# A minibinder at the surface of a bacterial molybdopterin-binding domain protein

The target was a bacterial aldehyde oxidase/xanthine dehydrogenase second molybdopterin binding domain-containing protein.

Target sequence: MLSGRDRRGGRQGPVRAAAVLELAAIKAGWGRPLPPGRHRGIAVAESFGSWVAQVAEVSVSPAGEVRVHRVVCAVDCGVVVNPDTVEAQMESGIVYGLTAALMGQITIANGRVEQSNFHDYPVLRINQMPVVEVHIMPSAEAPGGVGEPGTPPIAPAVMNAIFAATGKRIRSLPVSKHDLRRA

Starting binder: SLAEVIELVRAIEENLEEIYELADELADLEEAVIADIDGFRVRVFYEDDDDGRILRLVILDDDGDESDEVIVTFFDDGSRSFFVFPDDDN

Predicted structure:
């Protein structure tokens, strides 16, 4: 059957953003109940020849403290030689981006980190670390980067989760500067 | 729904040349337009930003009511990002 095959035989790019979004949503259990007090958001970005989608599962306390409990990451970085390395680099990028989004001075705009310097950078404590799951798309495409691409989607995913939790759509970072207390 | 958002993202990816052309046309306008993108009826807003070009696409139902939303940013280095706002529960 030819269903799902490209209906236009022309110059179409791959649908890699849609594919990683779908995988991240499936692996995160989108549509199933979350634990009480939990909310989630999803985002996707393309960078360095890779496509990365992330679901962030958060809670917002009555005092306005945001906690990120779980991140489900789907990545299409082309042909993979060592999946353990891809997974480790994605986790590192997620942790870097979370620190920036929650506490740091790094500016994230339109799903992209605008600063790369690490001077005076706060670090998440081990008890603040989310569980990170990385799911690698099978691909025969040329290899893409795996370090930096893990960073861009995490702040937007967290901001979407905060909106789901509070009804407040924050438009700047870090999250710690915003009053997210319950009325 | 997230399912509709994913399909709109897929439609954007399958039609990038047409989306770029739409962005070029919208850059000269001061108001949103209604477009059909692979069967999605969408209201499209344009914003030019220092980091790139931003399109906000809002899905319209048969009554013209707004629902799911996708924001796509086309960065100057040729990369893209998508913010997705499904209107169903999370």
């Amino acid at each position: 059957m030819l269903s799902g095959r490209d209906r236009r035989g022309g110059r179409q790019g791959p649908v890699r953003a849609a594919a990683v979004l779908e995988l991240a949503a499936i692996k995160a259990g989108w549509g199933r109940p979350l634990p009480p007090g939990r909310h989630r958001g999803i985002a996707v970005a393309e960078s360095f020849g890779s496509w990365v989608a992330q679901v962030a599962e958060v809670s917002v306390s009555p005092a306005g403290e945001v906690r990120v409990h779980r991140v489900v990451c789907a990545v299409d970085c082309g042909v993979v030689v060592n999946p353990d390395t891809v997974e480790a680099q994605m986790e590192s990028g997620i942790v870097y981006g979370l620190t920036a989004a929650l506490m740091g001075q790094i500016t994230i705009a339109n799903g992209r980190v605008e600063q790369s310097n690490f001077h005076d950078y706060p670090v998440l404590r081990i008890n603040q670390m989310p569980v990170v799951e990385v799911h690698i798309m099978p691909s025969a495409e040329a290899p893409g980067g795996v370090g930096e691409p893990g960073t861009p989607p995490i702040a937007p995913a967290v901001m979407n989760a905060i909106f789901a939790a509070t009804g407040k759509r924050i438009r700047s970072l870090p999250v710690s500067k915003h009053d997210l207390r319950r009325a | 729904s997230l399912a509709e958002v994913i399909e709109l993202v897929r439609a954007i990816e399958e039609n990038l040349e047409e989306i770029y052309e739409l962005a070029d046309e919208l850059a000269d306008l001061e108001e949103a337009v209604i477009a059909d993108i692979d069967g999605f009826r969408v209201r499209v807003f344009y914003e030019d930003d220092d980091d790139g070009r931003i399109l906000r696409l809002v899905i319209l139902d048969d009554d013209g009511d707004e629902s799911d939303e996708v924001i796509v940013t086309f960065f100057d280095d040729g990369s893209r990002s998508f913010f997705v706002f499904p209107d169903d529960d999370n």

All complexes here were computer models, and all binding outcomes were predictions drawn from them, not measurements.

## The first helix and the fifth strand

Trial 1 introduced E13P and R80Y into the starting binder. Glu13 had hydrogen-bonded to the backbone of target Arg16, Ala17 and Ala18, while Arg80 made a backbone bond and a salt bridge with target Glu46. As I read it, the pair was a large loss for predicted binding. The binder shifted, Pro13 rested against target Pro14, and Tyr80 only grazed the target. Losing both polar anchors probably mattered, and proline may also have distorted the helix.

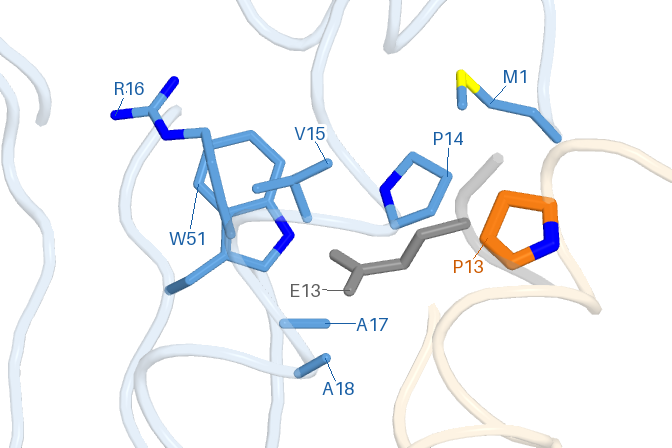
E13P near target Pro14, Val15, Arg16, Ala17 and Ala18, with the old side chain gray, the new one orange and target residues blue. In every panel, a dashed line is a polar contact in that particular model; a bond that most other predictions lack is treated as absent in the text.

Trial 2 made S81L and V84L. Ser81 had hydrogen-bonded to the backbone of target Asn110, and Val84 lay against target Leu21 and Ile42. The substitutions left the binder a stronger one by prediction, and it became the parent, the design on which later trials built. Leu81 reached target Ala45, Gly111 and Pro156, while Leu84 kept valine's partners. Either leucine may have buried more nonpolar surface.

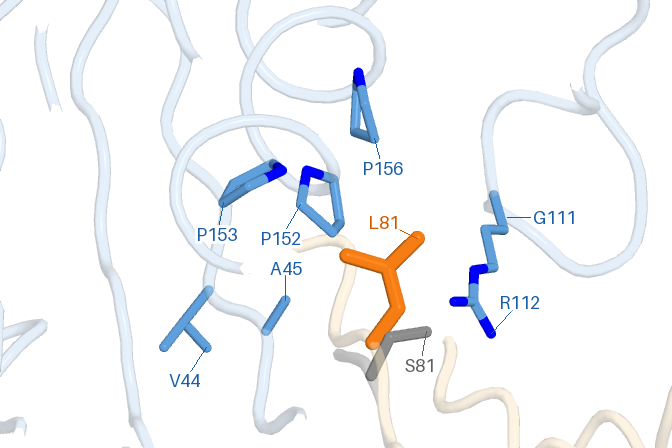
S81L among target Ala45, Gly111 and Pro156.

Trial 3 combined R80Y with P86I. Arg80 was paired with target Glu46, and Pro86 just brushed target Trp30. This variant was a weaker predicted binder than the parent. Tyr80 kept the backbone bond and hydrogen-bonded to target Trp51, and Ile86 settled against Trp30. These additions apparently failed to repay the lost salt bridge and the separation of binder Leu2 from target Ile42.

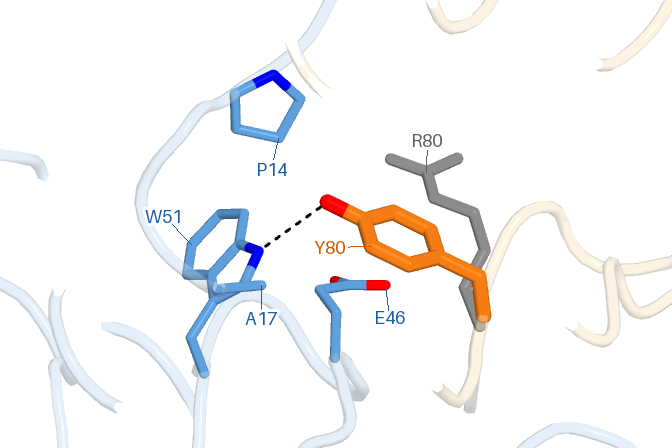
R80Y beside target Glu46 and Trp51.

Trial 4 tested L2E and T73L. Leu2 had nestled against target Trp30 and Ile42, and Thr73 against target Asn110. In their presence, modelled binding appeared greatly diminished. Glu2 hydrogen-bonded to Trp30 but left Ile42, and Leu73 found no lasting partner. A carboxylate was probably a poor match for that hydrophobic patch, although T73L may have contributed.

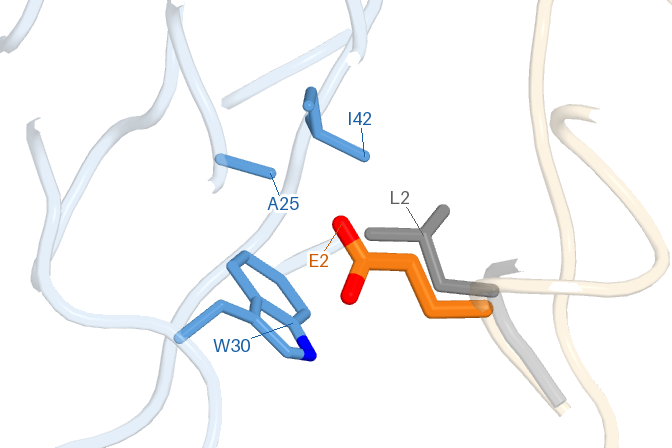
L2E near target Trp30 and Ile42.

Trial 5 paired F75Y with the reversion L84V. Phe75 had touched target Asn110 and Arg112, and Leu84 target Leu21 and Ile42. With these introduced, binding was expected to weaken. Tyr75 added a hydrogen bond to the Asn110 backbone and Val84 kept the same partners, but binder Leu2 lost target Ile42. The shorter valine may have filled its site less well, though its effect was not isolated.

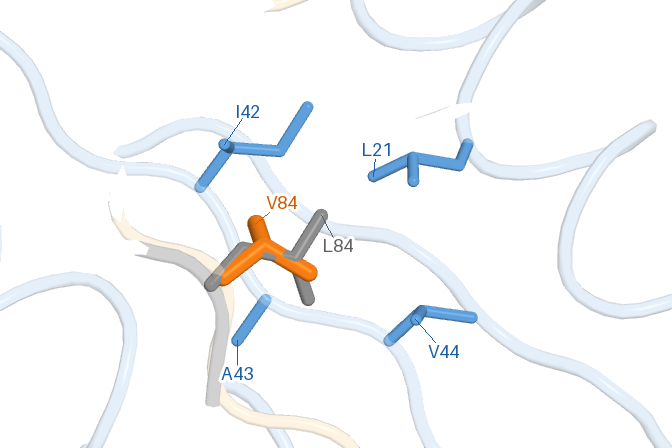
L84V beside target Leu21 and Ile42.

## The helix face and the binder's loops

Trial 6 made R10I and P86V. Arg10 had lain along target Val15 and Ala18 and formed a salt bridge with target Glu22, while Pro86 skimmed target Trp30. To my eye, this was a non-event for predicted binding, and the parent stayed. In a shifted pose, Ile10 met target Pro14 and Ala18, and Val86 met Trp30. New nonpolar contact may have offset the missing salt bridge.

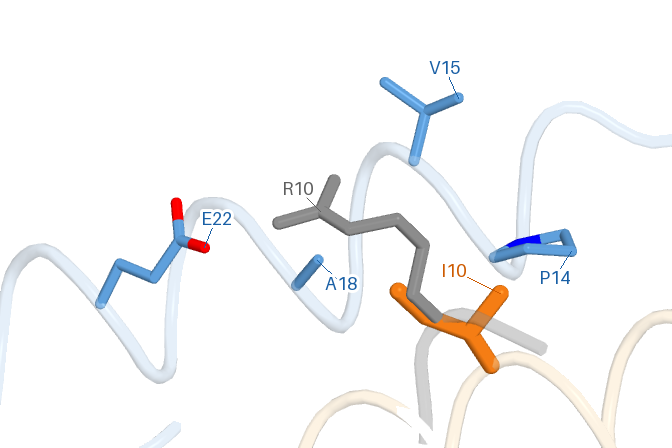
R10I near target Pro14, Val15, Ala18 and Glu22.

Trial 7 introduced D77G and P86D. Asp77 had formed a salt bridge with target Arg112, and Pro86 sat at the edge of target Trp30. The pair left a weaker predicted binder. Gly77 had no stable contact, Asp86 still only grazed Trp30, and binder Asp49 and Phe75 lost their hold on the target's Asn110 loop. The loosened loop contacts, or a charge beside tryptophan, could have been responsible.

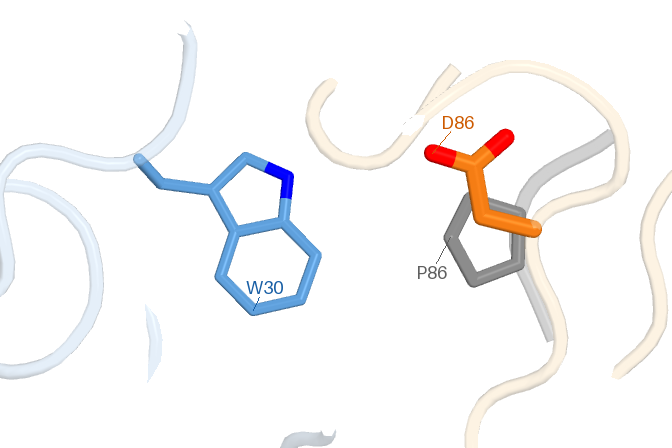
P86D near target Trp30.

Trial 8 tried E14L and F85I. Glu14 had touched target Val15, and Phe85 target Asn160 and Arg169. The variant was a stronger predicted binder than the parent and replaced it. Leu14 stayed on Val15, a plausibly better match for leucine, and Ile85 kept Arg169. Binder Leu84 gained a backbone hydrogen bond with target Ile42, suggesting closer strand pairing. Binder Asp49 and Phe75 again let go of the Asn110 loop, so those contacts seemed dispensable.

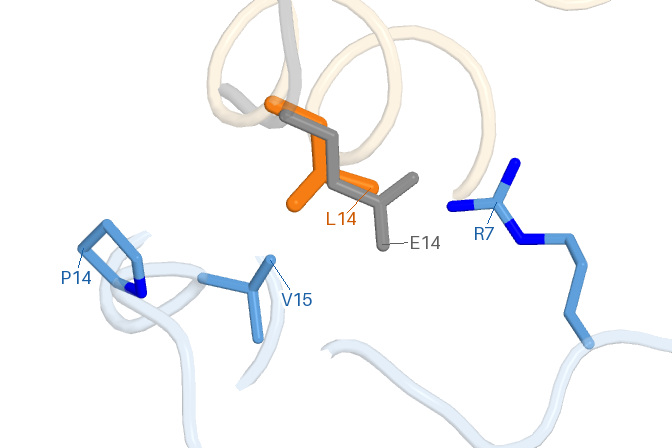
E14L beside target Pro14 and Val15.

Trial 9 made I6V and S79A. Ile6 had contacted target Ala18, Leu21 and Glu22, and Ser79 target Ser47. With both present, computed binding appeared diminished. The smaller residues kept those partners, but the binder lost the Leu2 and Leu84 contacts with target Ile42 noted earlier, namely the packing and the backbone bond, along with Asp89's salt bridge to target Arg40. Trimming these side chains may have loosened the wider fit.

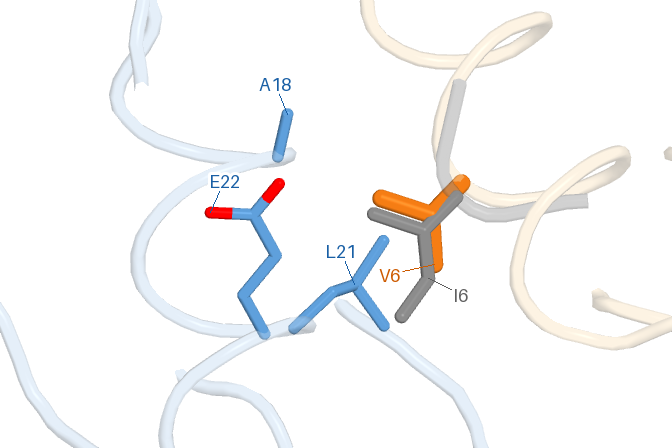
I6V against target Ala18, Leu21 and Glu22.

## The fourth strand and the helix face

Trial 10 combined I71D and F75Y, at positions where the parent had no persistent target contact. Once they were introduced, binding was predicted to weaken. Tyr75 engaged target Asn110 and Arg112, but the pose moved, drawing binder Leu2 off target Ile42 and binder Ile6 off target Ala18. Asp71 remained unpartnered and may have destabilized its own strand. As in trial 5, tyrosine's extra hydrogen bond brought no net benefit.

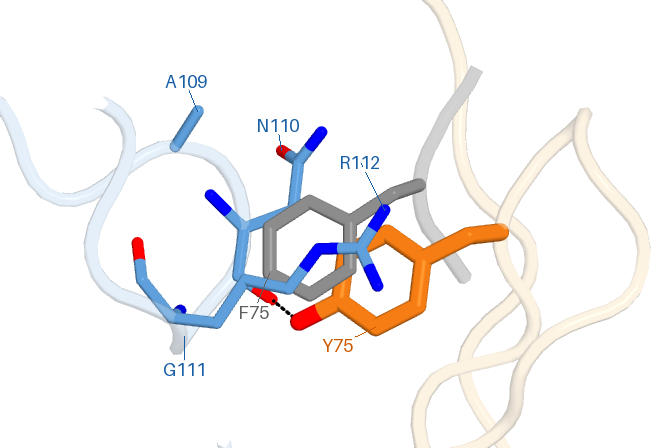
F75Y beside target Asn110 and Arg112.

Trial 11 made R10H and R80L. Arg10 had formed a salt bridge with target Glu22, and Arg80 with target Glu46. I count the pair as a loss for predicted binding. His10 still touched target Val15 and Ala18, and Leu80 retained its backbone bond, but both salt bridges vanished. Since Arg10 had been replaceable in trial 6, Arg80 was the likelier cause, though this remained an inference.

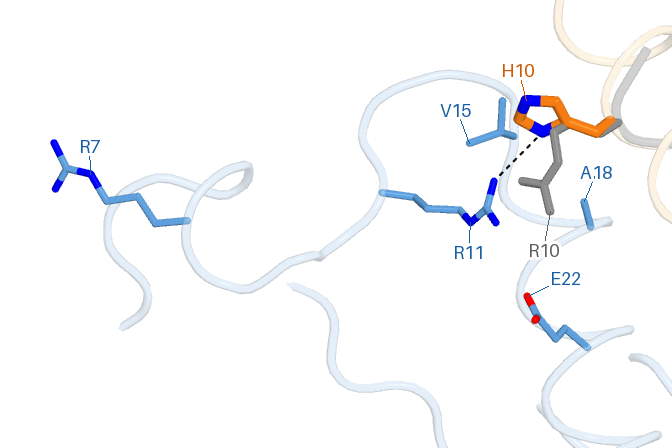
R10H near target Val15, Ala18 and Glu22.

Trial 12 tested L14I and E69D. Leu14 had rested on target Val15, while Glu69 lacked a regular partner. These left the binder weaker in the prediction. Ile14 kept Val15 and Asp69 stayed unengaged, but the pose shifted, breaking binder Leu84's backbone bond with target Ile42 and binder Asp89's links to target Arg40. The local contacts did not explain that movement.

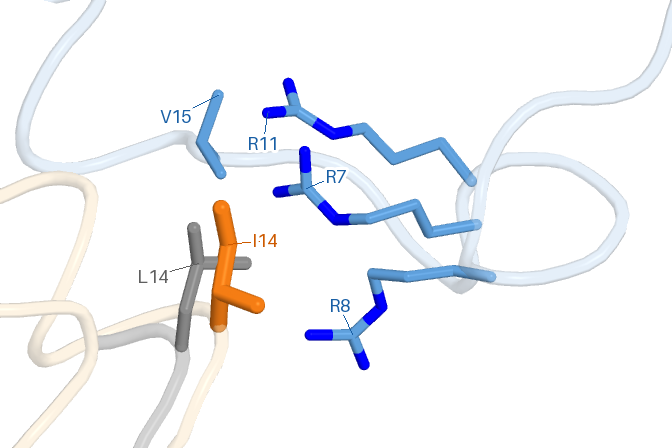
L14I near target Arg11 and Val15.

## The strand edge and the interface rim

Trial 13 introduced V33E and F83S. Val33 had made no consistent target contact, and Phe83 had leaned on target Pro156. This variant was predicted to bind more strongly than the parent and was carried forward. Ser83 hydrogen-bonded to target Asn160, while Glu33 remained out of contact. A small polar residue probably suited this spot better than a bulky ring, although an indirect effect of V33E was possible.

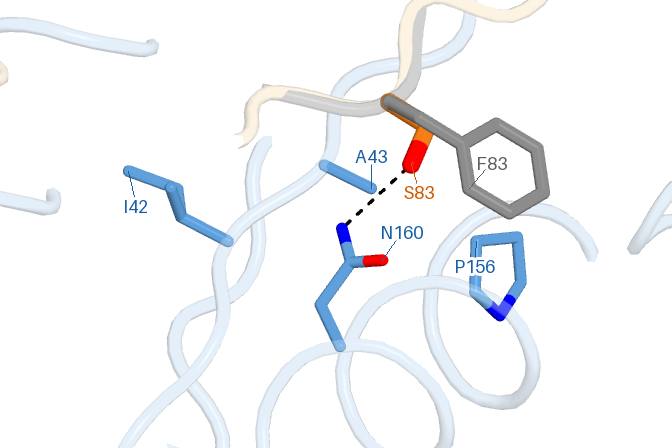
F83S near target Pro156 and Asn160.

Trial 14 paired Y20E with D77G. Tyr20 had no settled partner, and Asp77 formed a salt bridge with target Arg112. In their presence, modelled binding appeared essentially unaffected, and the parent was retained. Neither new residue held the target. The salt bridge therefore seemed to contribute little, which cast more suspicion on P86D in trial 7, albeit with a different parent.

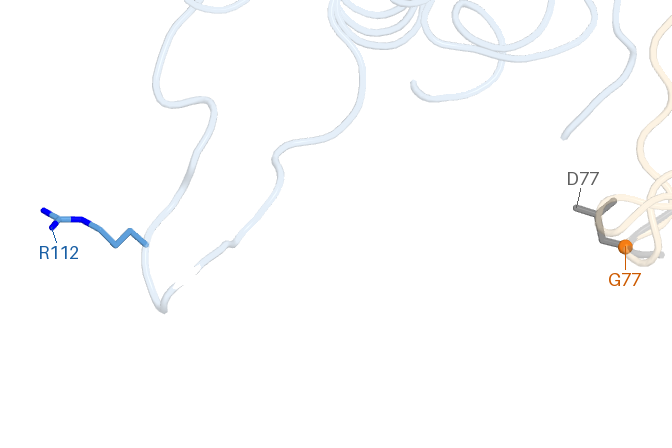
D77G near target Arg112.

Trial 15 made L2Q and E69H. Leu2 had contacted target Trp30 and Ile42, and in this parent Glu69 formed a salt bridge with target Arg169. With these substitutions, binding was expected to weaken. Gln2 kept only Trp30, and His69 lost the bridge. Either loss could have mattered, but Gln2 echoed Glu2: neither polar side chain held Ile42.

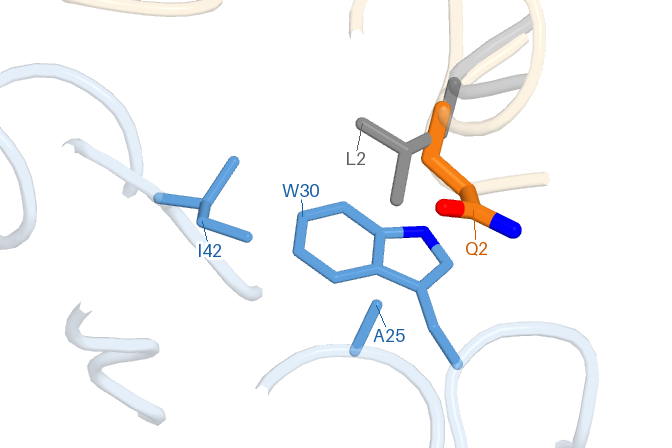
L2Q near target Trp30 and Ile42.

Trial 16 combined L14V and D77I. Leu14 had lain against target Val15, and Asp77 was paired with target Arg112. I read this as a large loss for predicted binding. Val14 hardly reached Val15, Ile77 had no lasting contact, and the pose shifted, costing binder Arg10 its salt bridge to target Glu22. Given trial 14, losing Asp77's charge was an unlikely explanation alone. Valine's short reach, or isoleucine's bulk in the loop, seemed more plausible.

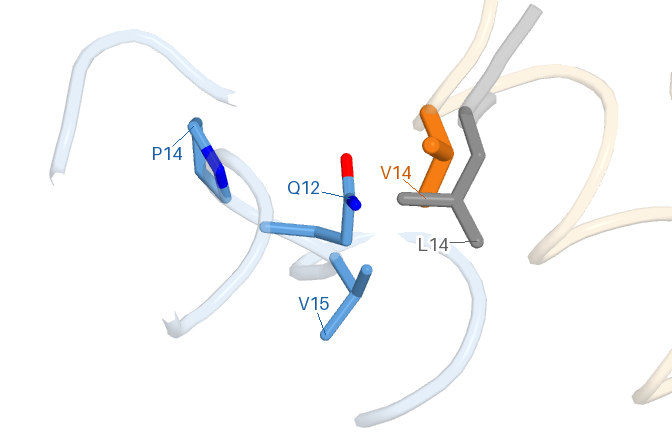
L14V near target Gln12, Pro14 and Val15.

## The whole interface

The best design came from trial 13 and carried E14L, V33E, S81L, F83S, V84L and F85I. Its predicted binding was far better than the starting binder's, and its interface was modelled with confidence.

Final binder: SLAEVIELVRAIELNLEEIYELADELADLEEAEIADIDGFRVRVFYEDDDDGRILRLVILDDDGDESDEVIVTFFDDGSRLFSLIPDDDN

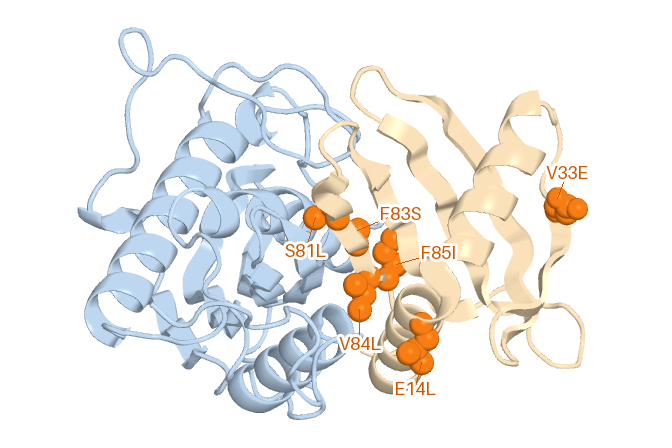
The final complex, with the target pale blue, the binder pale orange and side chains differing from the start as orange spheres.

The predictions favored a binder whose fifth strand paired with target Ile42, Val44 and Glu46. Along that strand, they favored arginine at 80 for target Glu46, leucine at 81 for Ala45 and Pro156, serine at 83 for Asn160, leucine at 84 for Leu21 and Ile42, and isoleucine at 85, which ended up against Phe163. On the binder's helix, the favored designs placed Leu2 on target Trp30 and Ile42, Ile6 on Ala18 and Leu21, Glu13 against the backbone of Arg16 to Ala18, and Leu14 on Val15. The salt bridges of binder Arg10 and Asp77 seemed more negotiable.

Because substitutions came in pairs, each preference remained an inference. With that caveat, the predictions argued against polar residues at binder position 2, proline at 13, beta-branched residues at 14, uncharged residues at 80, and smaller side chains at 6 and 84.